# Refining a minibinder against a Brachybacterium acetyltransferase

The target is a ribosomal protein N-acetylase from Brachybacterium.

Target sequence: MIRLRPLHPDDAGTIAGWAADPVFVEHAGWSPDLERSTMYEFWHGVAIAPPRELVRLVATLEGEIVGYADLHGADPSERELGYAVGPSARWGQGLGTAVARAGLSHGFDELGLEEIWAEAPPANTASVRILERLGMRRTGTGDEDEFLGEPTRCAQYRITRREHARLSGPAAPPAPAPGPTGTARYR

Starting binder: MSAALDRLRRHMREFFDPSQQERAERFLELAGGDPAFVRRVARNPELSLRRIARQAFGARVRRRR

In silico complex, binder last:
């Protein structure tokens, strides 16, 4: 079972280690070719002094860090969901869906949000499938972007608290296979 | 120091709020000593801005009016 908890400074070493995974880095949209120590200092700093508009949660499976979920925004009723599973060797086991679903539940239940949105490159079919599996509706197209070296515009998705409650029900469905993160490519 | 980093900082001021600007500048202080990063910024400052936002805030770059 995926559990979310606040990012701790002690988590920074594990997460910075994902900088050595070029498949993860490209799909997550992290800046490539940065030293692990640079990423450590950055993640440690976020944990020590989190921005007011960011809730960054570490995802654990049986006590191991497997990813993170972000809820970002200044609006009291609406935030953007981001999520990642790392390293890329963990992909293909339904963890992306589980992390993203836990992020939605946190946003609606703990933050009291009314609406959550997300986006993914259309060519990132695993991420698009995750968002659709969560019951999110296609609502638009984002600004110019790049995915795996190709120009793109992200597909944008939204879900309301009411829609999420209706789909989730008392018995949580098992996460279906094969999802990398919202920014990671499924193969 | 680099003209590419100065252009990126102008984009940051345009698109990020003050808290986001502070966090992004911290990232640049760490990353700006890497020539490969600086070359990537020079090629596509807007993509670099989006990557920083995703890493630092979990958010896409939002157009400021």

All structures and effects described here are computed predictions, and none has been verified by experiment.

## Trial 1: Q20E and G33R

Q20E and G33R together are predicted to be beneficial. Both sit in binder helix 2, where position 20 only grazes target H72 before and after. G33 has no lasting contact, whereas R33 forms a salt bridge with target E41. That charge pair may explain the gain, though neither substitution is tested alone. Both enter the running best.

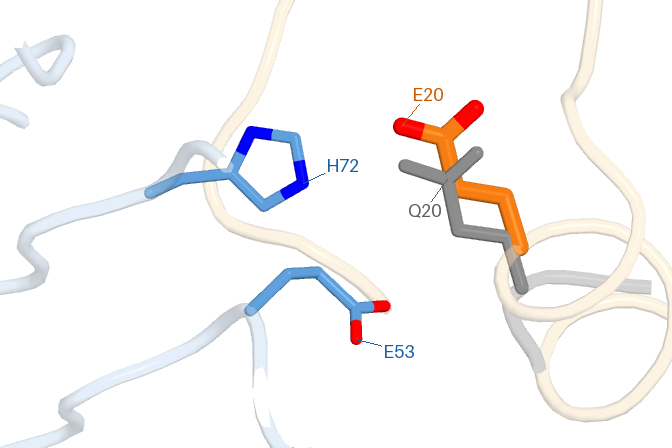
Q20E near target E53 and H72, with the old side chain in gray, the new one in orange and target residues in blue. Only one of the repeated predictions is pictured each time, with dashes for its possible hydrogen bonds; the discussion ignores those that don't recur across predictions.

## Trial 2: L30R and G58H

With L30R and G58H, the design ranks far worse, and both are dropped. L30, in binder helix 2, rests against target E41 and F42, while the binder's loop residue G58 skims target R56, D70, H72, E80 and Y186. The variant has no reliable placement on the target. Arginine may suit the F42 ring less well than leucine does, or histidine may crowd the loop.

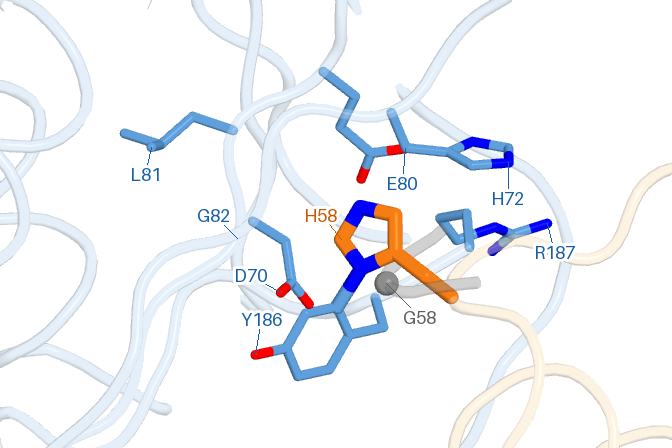
G58H among target D70, H72, E80 and Y186.

## Trial 3: F27L and R40K

F27L and R40K are predicted to diminish binding sharply, so the running best stands. Binder F27, in helix 2, lies against target L34 and F42. Binder R40, in helix 3, touches target P32 and forms a salt bridge with D33. The new binding mode is uncertain, but even these conservative changes give something up: leucine lacks the broad ring, and lysine has fewer ways to hydrogen-bond.

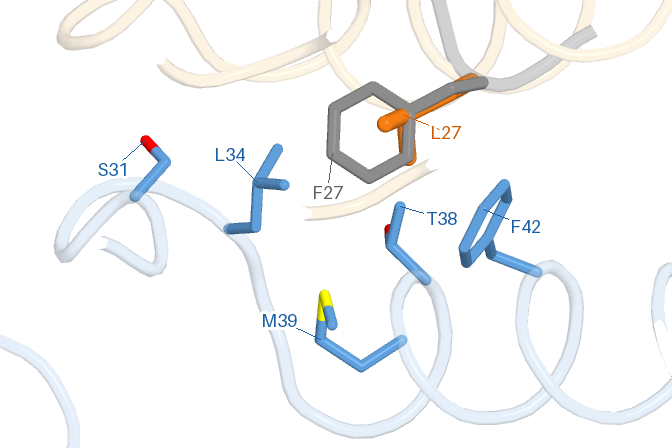
F27L beside target L34, T38, M39 and F42.

## Trial 4: S19H and R51D

The pair S19H and R51D is predicted to be strongly deleterious and is set aside. Binder S19, in helix 2, hydrogen-bonds to target E53. Binder R51, in helix 4, pairs with target E26 and stretches along the loop from G29 to P32. No dependable complex emerges. A short, negative aspartate seems ill suited to covering that loop, though histidine could also disturb the bond to E53.

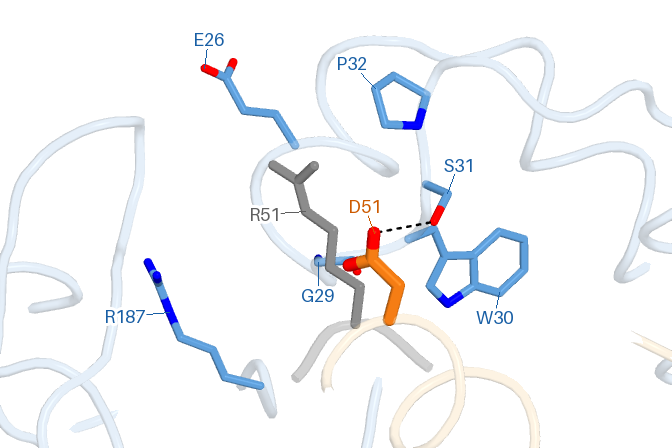
R51D by target E26 and the G29 to P32 loop.

## Trial 5: N44Y and F57Y

Introducing N44Y and F57Y makes the design rank much worse, and neither is kept. The binder's loop residue N44 only brushes target E146, while F57, in helix 4, leans on target H72. The variant's position is unresolved, and these contacts do not show which tyrosine causes trouble.

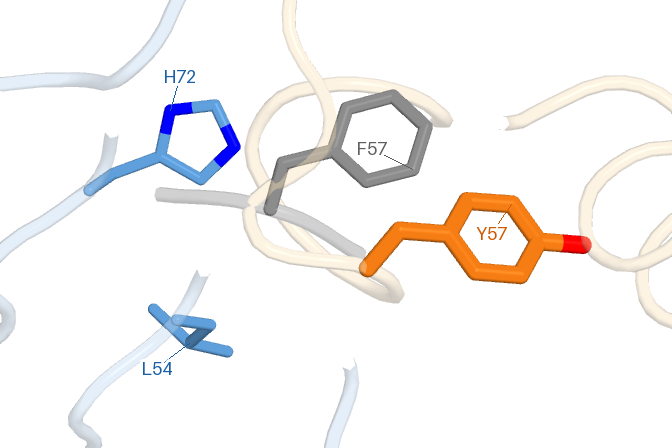
F57Y with target L54 and H72.

## Trial 6: R50Y and A59W

R50Y with A59W is predicted to diminish binding greatly and is discarded. Binder R50, in helix 4, hydrogen-bonds to the backbone of target E144 and forms a salt bridge with D145. A59, in the following loop, sits against target H72. With no trustworthy new contacts to inspect, plausible causes are the loss of arginine's hold on this acidic patch and the bulk of tryptophan.

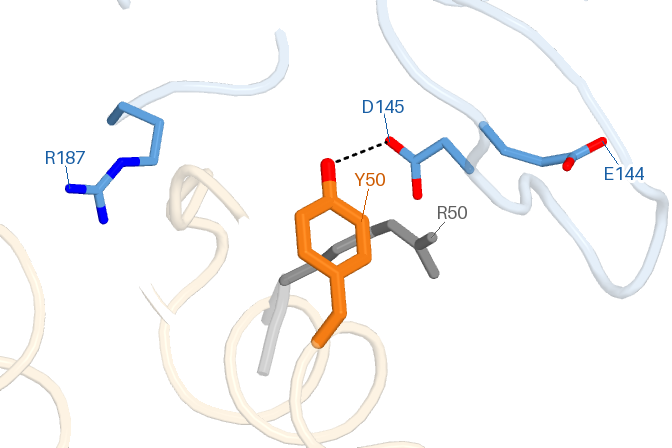
R50Y near target E144 and D145.

## Trial 7: F37Y and F57V

The variant carrying F37Y and F57V ranks far worse and goes no further. Binder F37, in helix 3, covers target S31 and L34, and binder F57 meets target H72. The new arrangement is unclear. The added hydroxyl at 37 or the missing ring at 57 could each spoil a close fit.

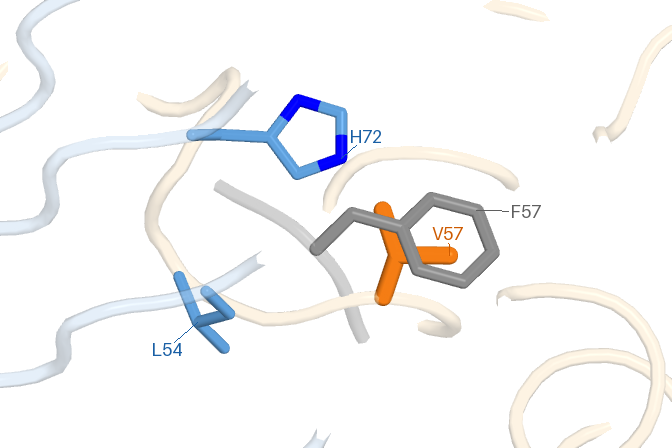
F57V overlaid on the running best, beside target L54 and H72.

## Trial 8: R50K and F57A

R50K and F57A are predicted to be deleterious, leaving the running best unchanged. This variant also fails to settle convincingly on the target. Lysine keeps the charge but may not reproduce arginine's bonds to target E144 and D145, and alanine offers target H72 little surface. Either could account for the decline.

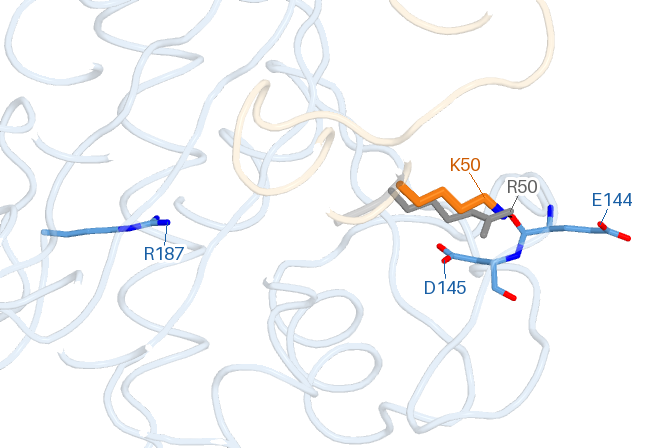
R50K alongside target E144 and D145.

## Trial 9: L30A and V61F

Combining L30A with V61F ranks far worse, and both are left behind. Binder L30 normally nestles against target E41 and F42, while V61, in the final loop, has only a glancing contact with target D143. The resulting complex is uncertain. Alanine, like arginine earlier, may lose leucine's nonpolar fit, although the larger residue at 61 could share the blame.

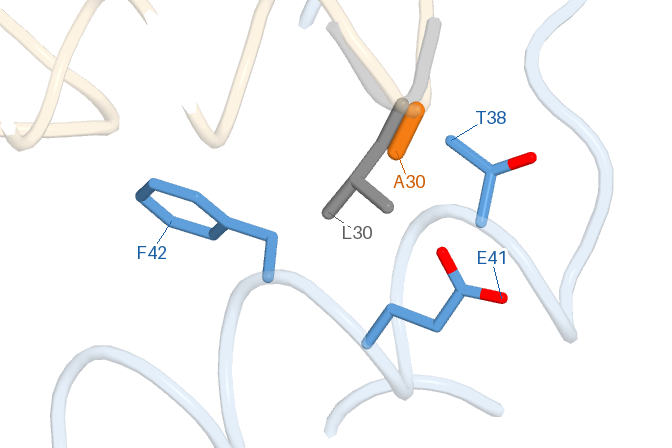
L30A facing target T38, E41 and F42.

## Trial 10: D34K and R51Y

For D34K and R51Y, the predicted effect is strongly deleterious, so neither stays. The binder's loop residue D34 lies near the like charge of target E35, which makes lysine look attractive. Tyrosine, however, replaces the arginine that spans target G29 to P32 and pairs with E26. No clear binding mode results, so any benefit from lysine remains unknown.

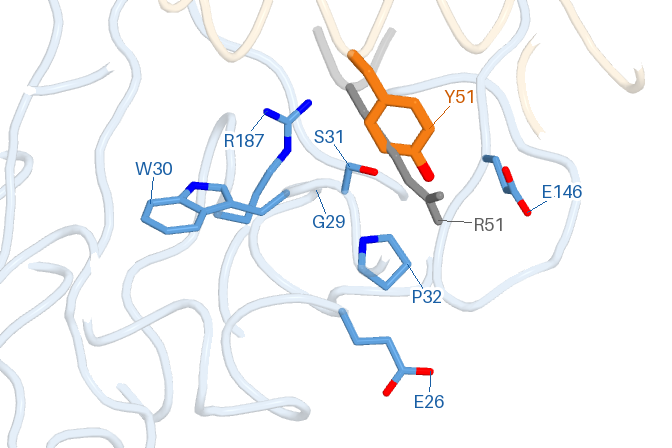
R51Y next to target E26 and the G29 to P32 loop.

## Trial 11: R33W and F37D

R33W plus F37D ranks much worse and is rejected. Tryptophan cannot keep binder R33's salt bridge with target E41, and aspartate puts a charge where binder F37 meets target S31 and L34. Both are reasonable suspects, but the variant's own contacts cannot be determined reliably.

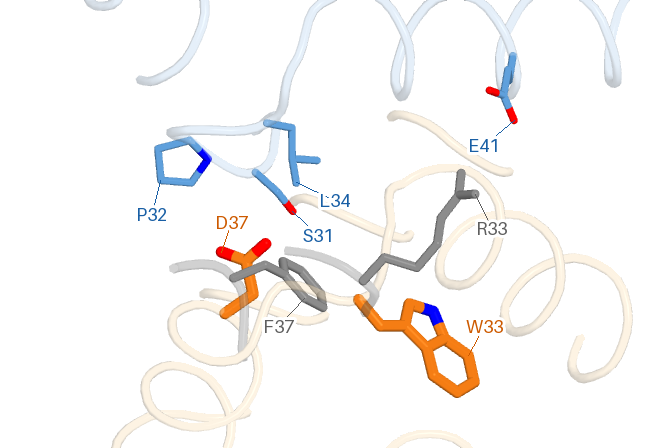
F37D and R33W overlaid on the running best, with target S31, P32, L34 and E41.

## Trial 12: F37I and R51Q

F37I and R51Q are predicted to diminish binding substantially and are not carried forward. These binder positions both face the target loop around S31, and the variant has no well-defined seat there. Isoleucine stays nonpolar and glutamine can still hydrogen-bond, so the original shapes or arginine's charge may matter.

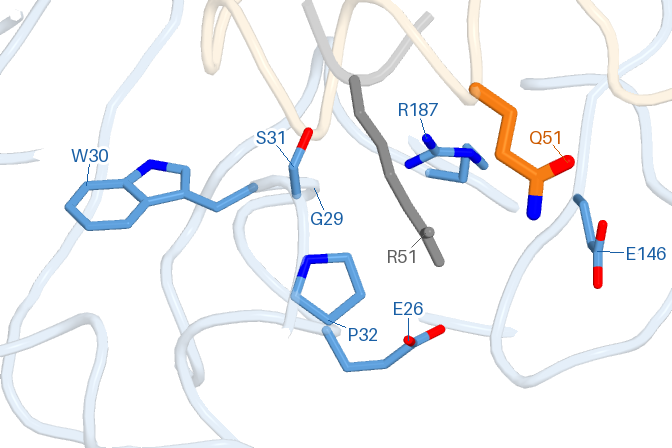
R51Q overlaid on the running best, near target E26 and G29 to P32.

## Trial 13: D17T

D17T is predicted to boost binding greatly and joins the running best. In the loop before binder helix 2, D17 has no persistent contact. T17 rests against target E53 and hydrogen-bonds to it, suggesting that a neutral hydroxyl suits this glutamate better than another acid does.

Nearby, binder S19 gains a hydrogen bond to the backbone of target R52, and binder E20 comes against target E53 despite their like charges. Binder F37 loses contact with target S31, and binder D34 moves away from target E35. Binder R33's salt bridge to target E41 also disappears, so it seems dispensable here.

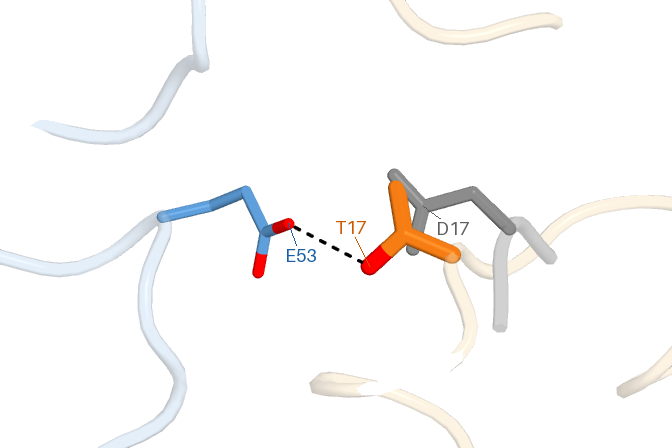
D17T beside target E53.

## Trial 14: F57E

On its own, F57E ranks far worse, and phenylalanine stays. Binder F57 now lies against target P51 and H72, while the glutamate variant cannot be placed with confidence. Together with the paired trials of tyrosine, valine and alanine, this suggests that the site prefers a large, entirely nonpolar ring.

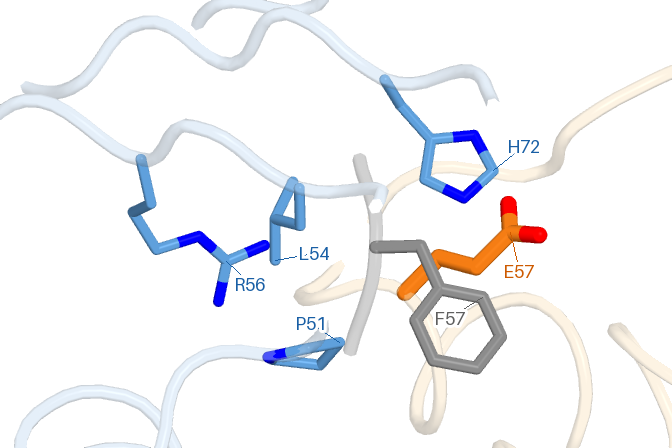
F57E among target P51, L54, R56 and H72.

## Trial 15: Q55L and A56V

Q55L and A56V, both in binder helix 4, are predicted to be beneficial and are retained. Q55 touches target W30, M39 and F42 and hydrogen-bonds to the backbone of S31. L55 gives up that bond but keeps those nonpolar contacts, adds target W43 and preserves a backbone hydrogen bond to target R56. Binder V56 meets target F42 as alanine did, and binder F57 trades target P51 for L54. Fuller coverage of this hydrophobic patch probably helps, though the credit cannot be divided.

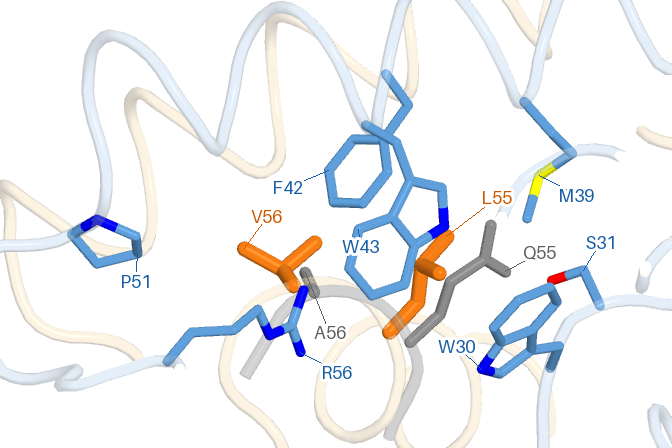
Q55L and A56V with target W30, M39, F42 and W43.

## Trial 16: F37L and R51M

With F37L and R51M, predicted binding diminishes sharply, and the running best holds. Once more the variant's placement is doubtful. Binder F37 covers target S31 and L34, and binder R51 lines target G29, W30 and P32, by now without a salt bridge to E26. That bridge alone therefore cannot explain every setback involving 51. Arginine's shape may count too, as may the ring at 37.

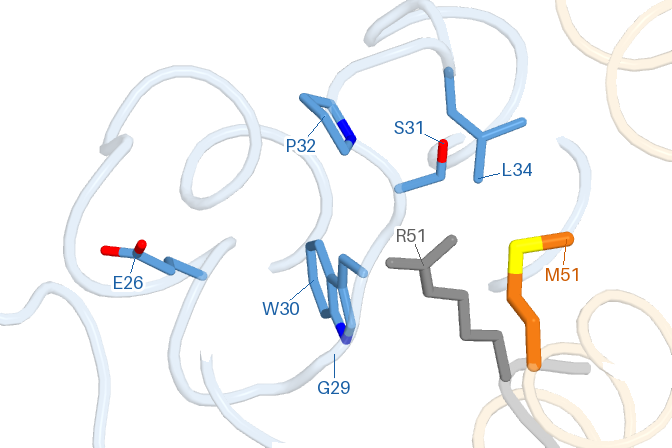
F37L's partner substitution, R51M, near target G29, W30 and P32.

## Trial 17: R23A and R62K

R23A together with R62K ranks better, and both are kept. In binder helix 2, R23 touches target G45, V46, A49 and P51 and hydrogen-bonds to the backbones of G45 and A49. A23 keeps only the P51 contact, but binder R26 takes over bonding to A49. In the final loop, K62 retains arginine's contact with target W117 and adds a salt bridge to E80. That bridge may contribute, while R26 may compensate for the shorter side chain at 23.

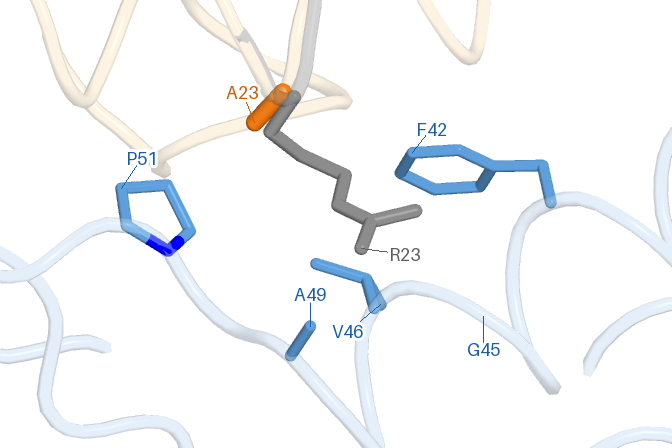
R23A beside target G45, V46, A49 and P51.

## What the predictions favor

The best design carries D17T, Q20E, R23A, G33R, Q55L, A56V and R62K. It ranks far better than the start, and its interface is predicted with confidence.

Final binder: MSAALDRLRRHMREFFTPSEQEAAERFLELAGRDPAFVRRVARNPELSLRRIARLVFGARVKRRR

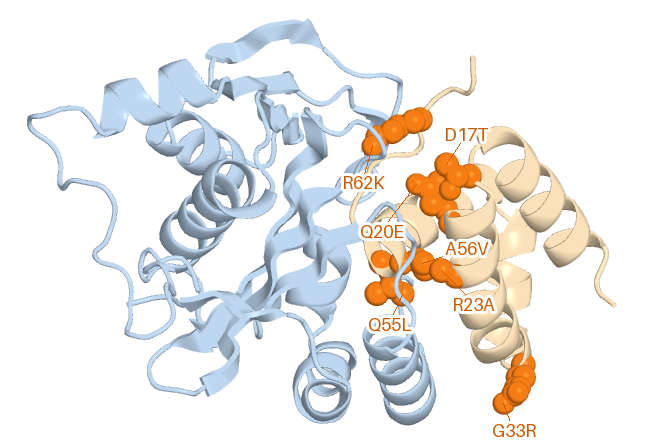
The final complex, with the target in pale blue, the binder in pale orange and side chains that differ from the start as orange spheres.

The predictions favor a nonpolar center. Binder F27, L30, L55 and V56 gather around target F42, with L55 also reaching W30, M39 and W43. Binder F37 covers target S31 and L34, and binder F57 meets target P51, L54 and H72.

Around that center, they favor positive side chains facing the target's acids: binder R50 at D145, R54 at E80 and E119, R60 at E119 and K62 at E80. Binder R40 and R51 follow the target loop around P32. Near target E53, the binder does better with neutral, hydrogen-bonding threonine than with aspartate at 17, while position 23 can be small.

The best-supported changes to avoid are acids at binder positions 17 and 57. Replacing F27, L30, F37, R40, R50 or R51 also looks risky, even with similar residues, although each was changed only alongside another substitution.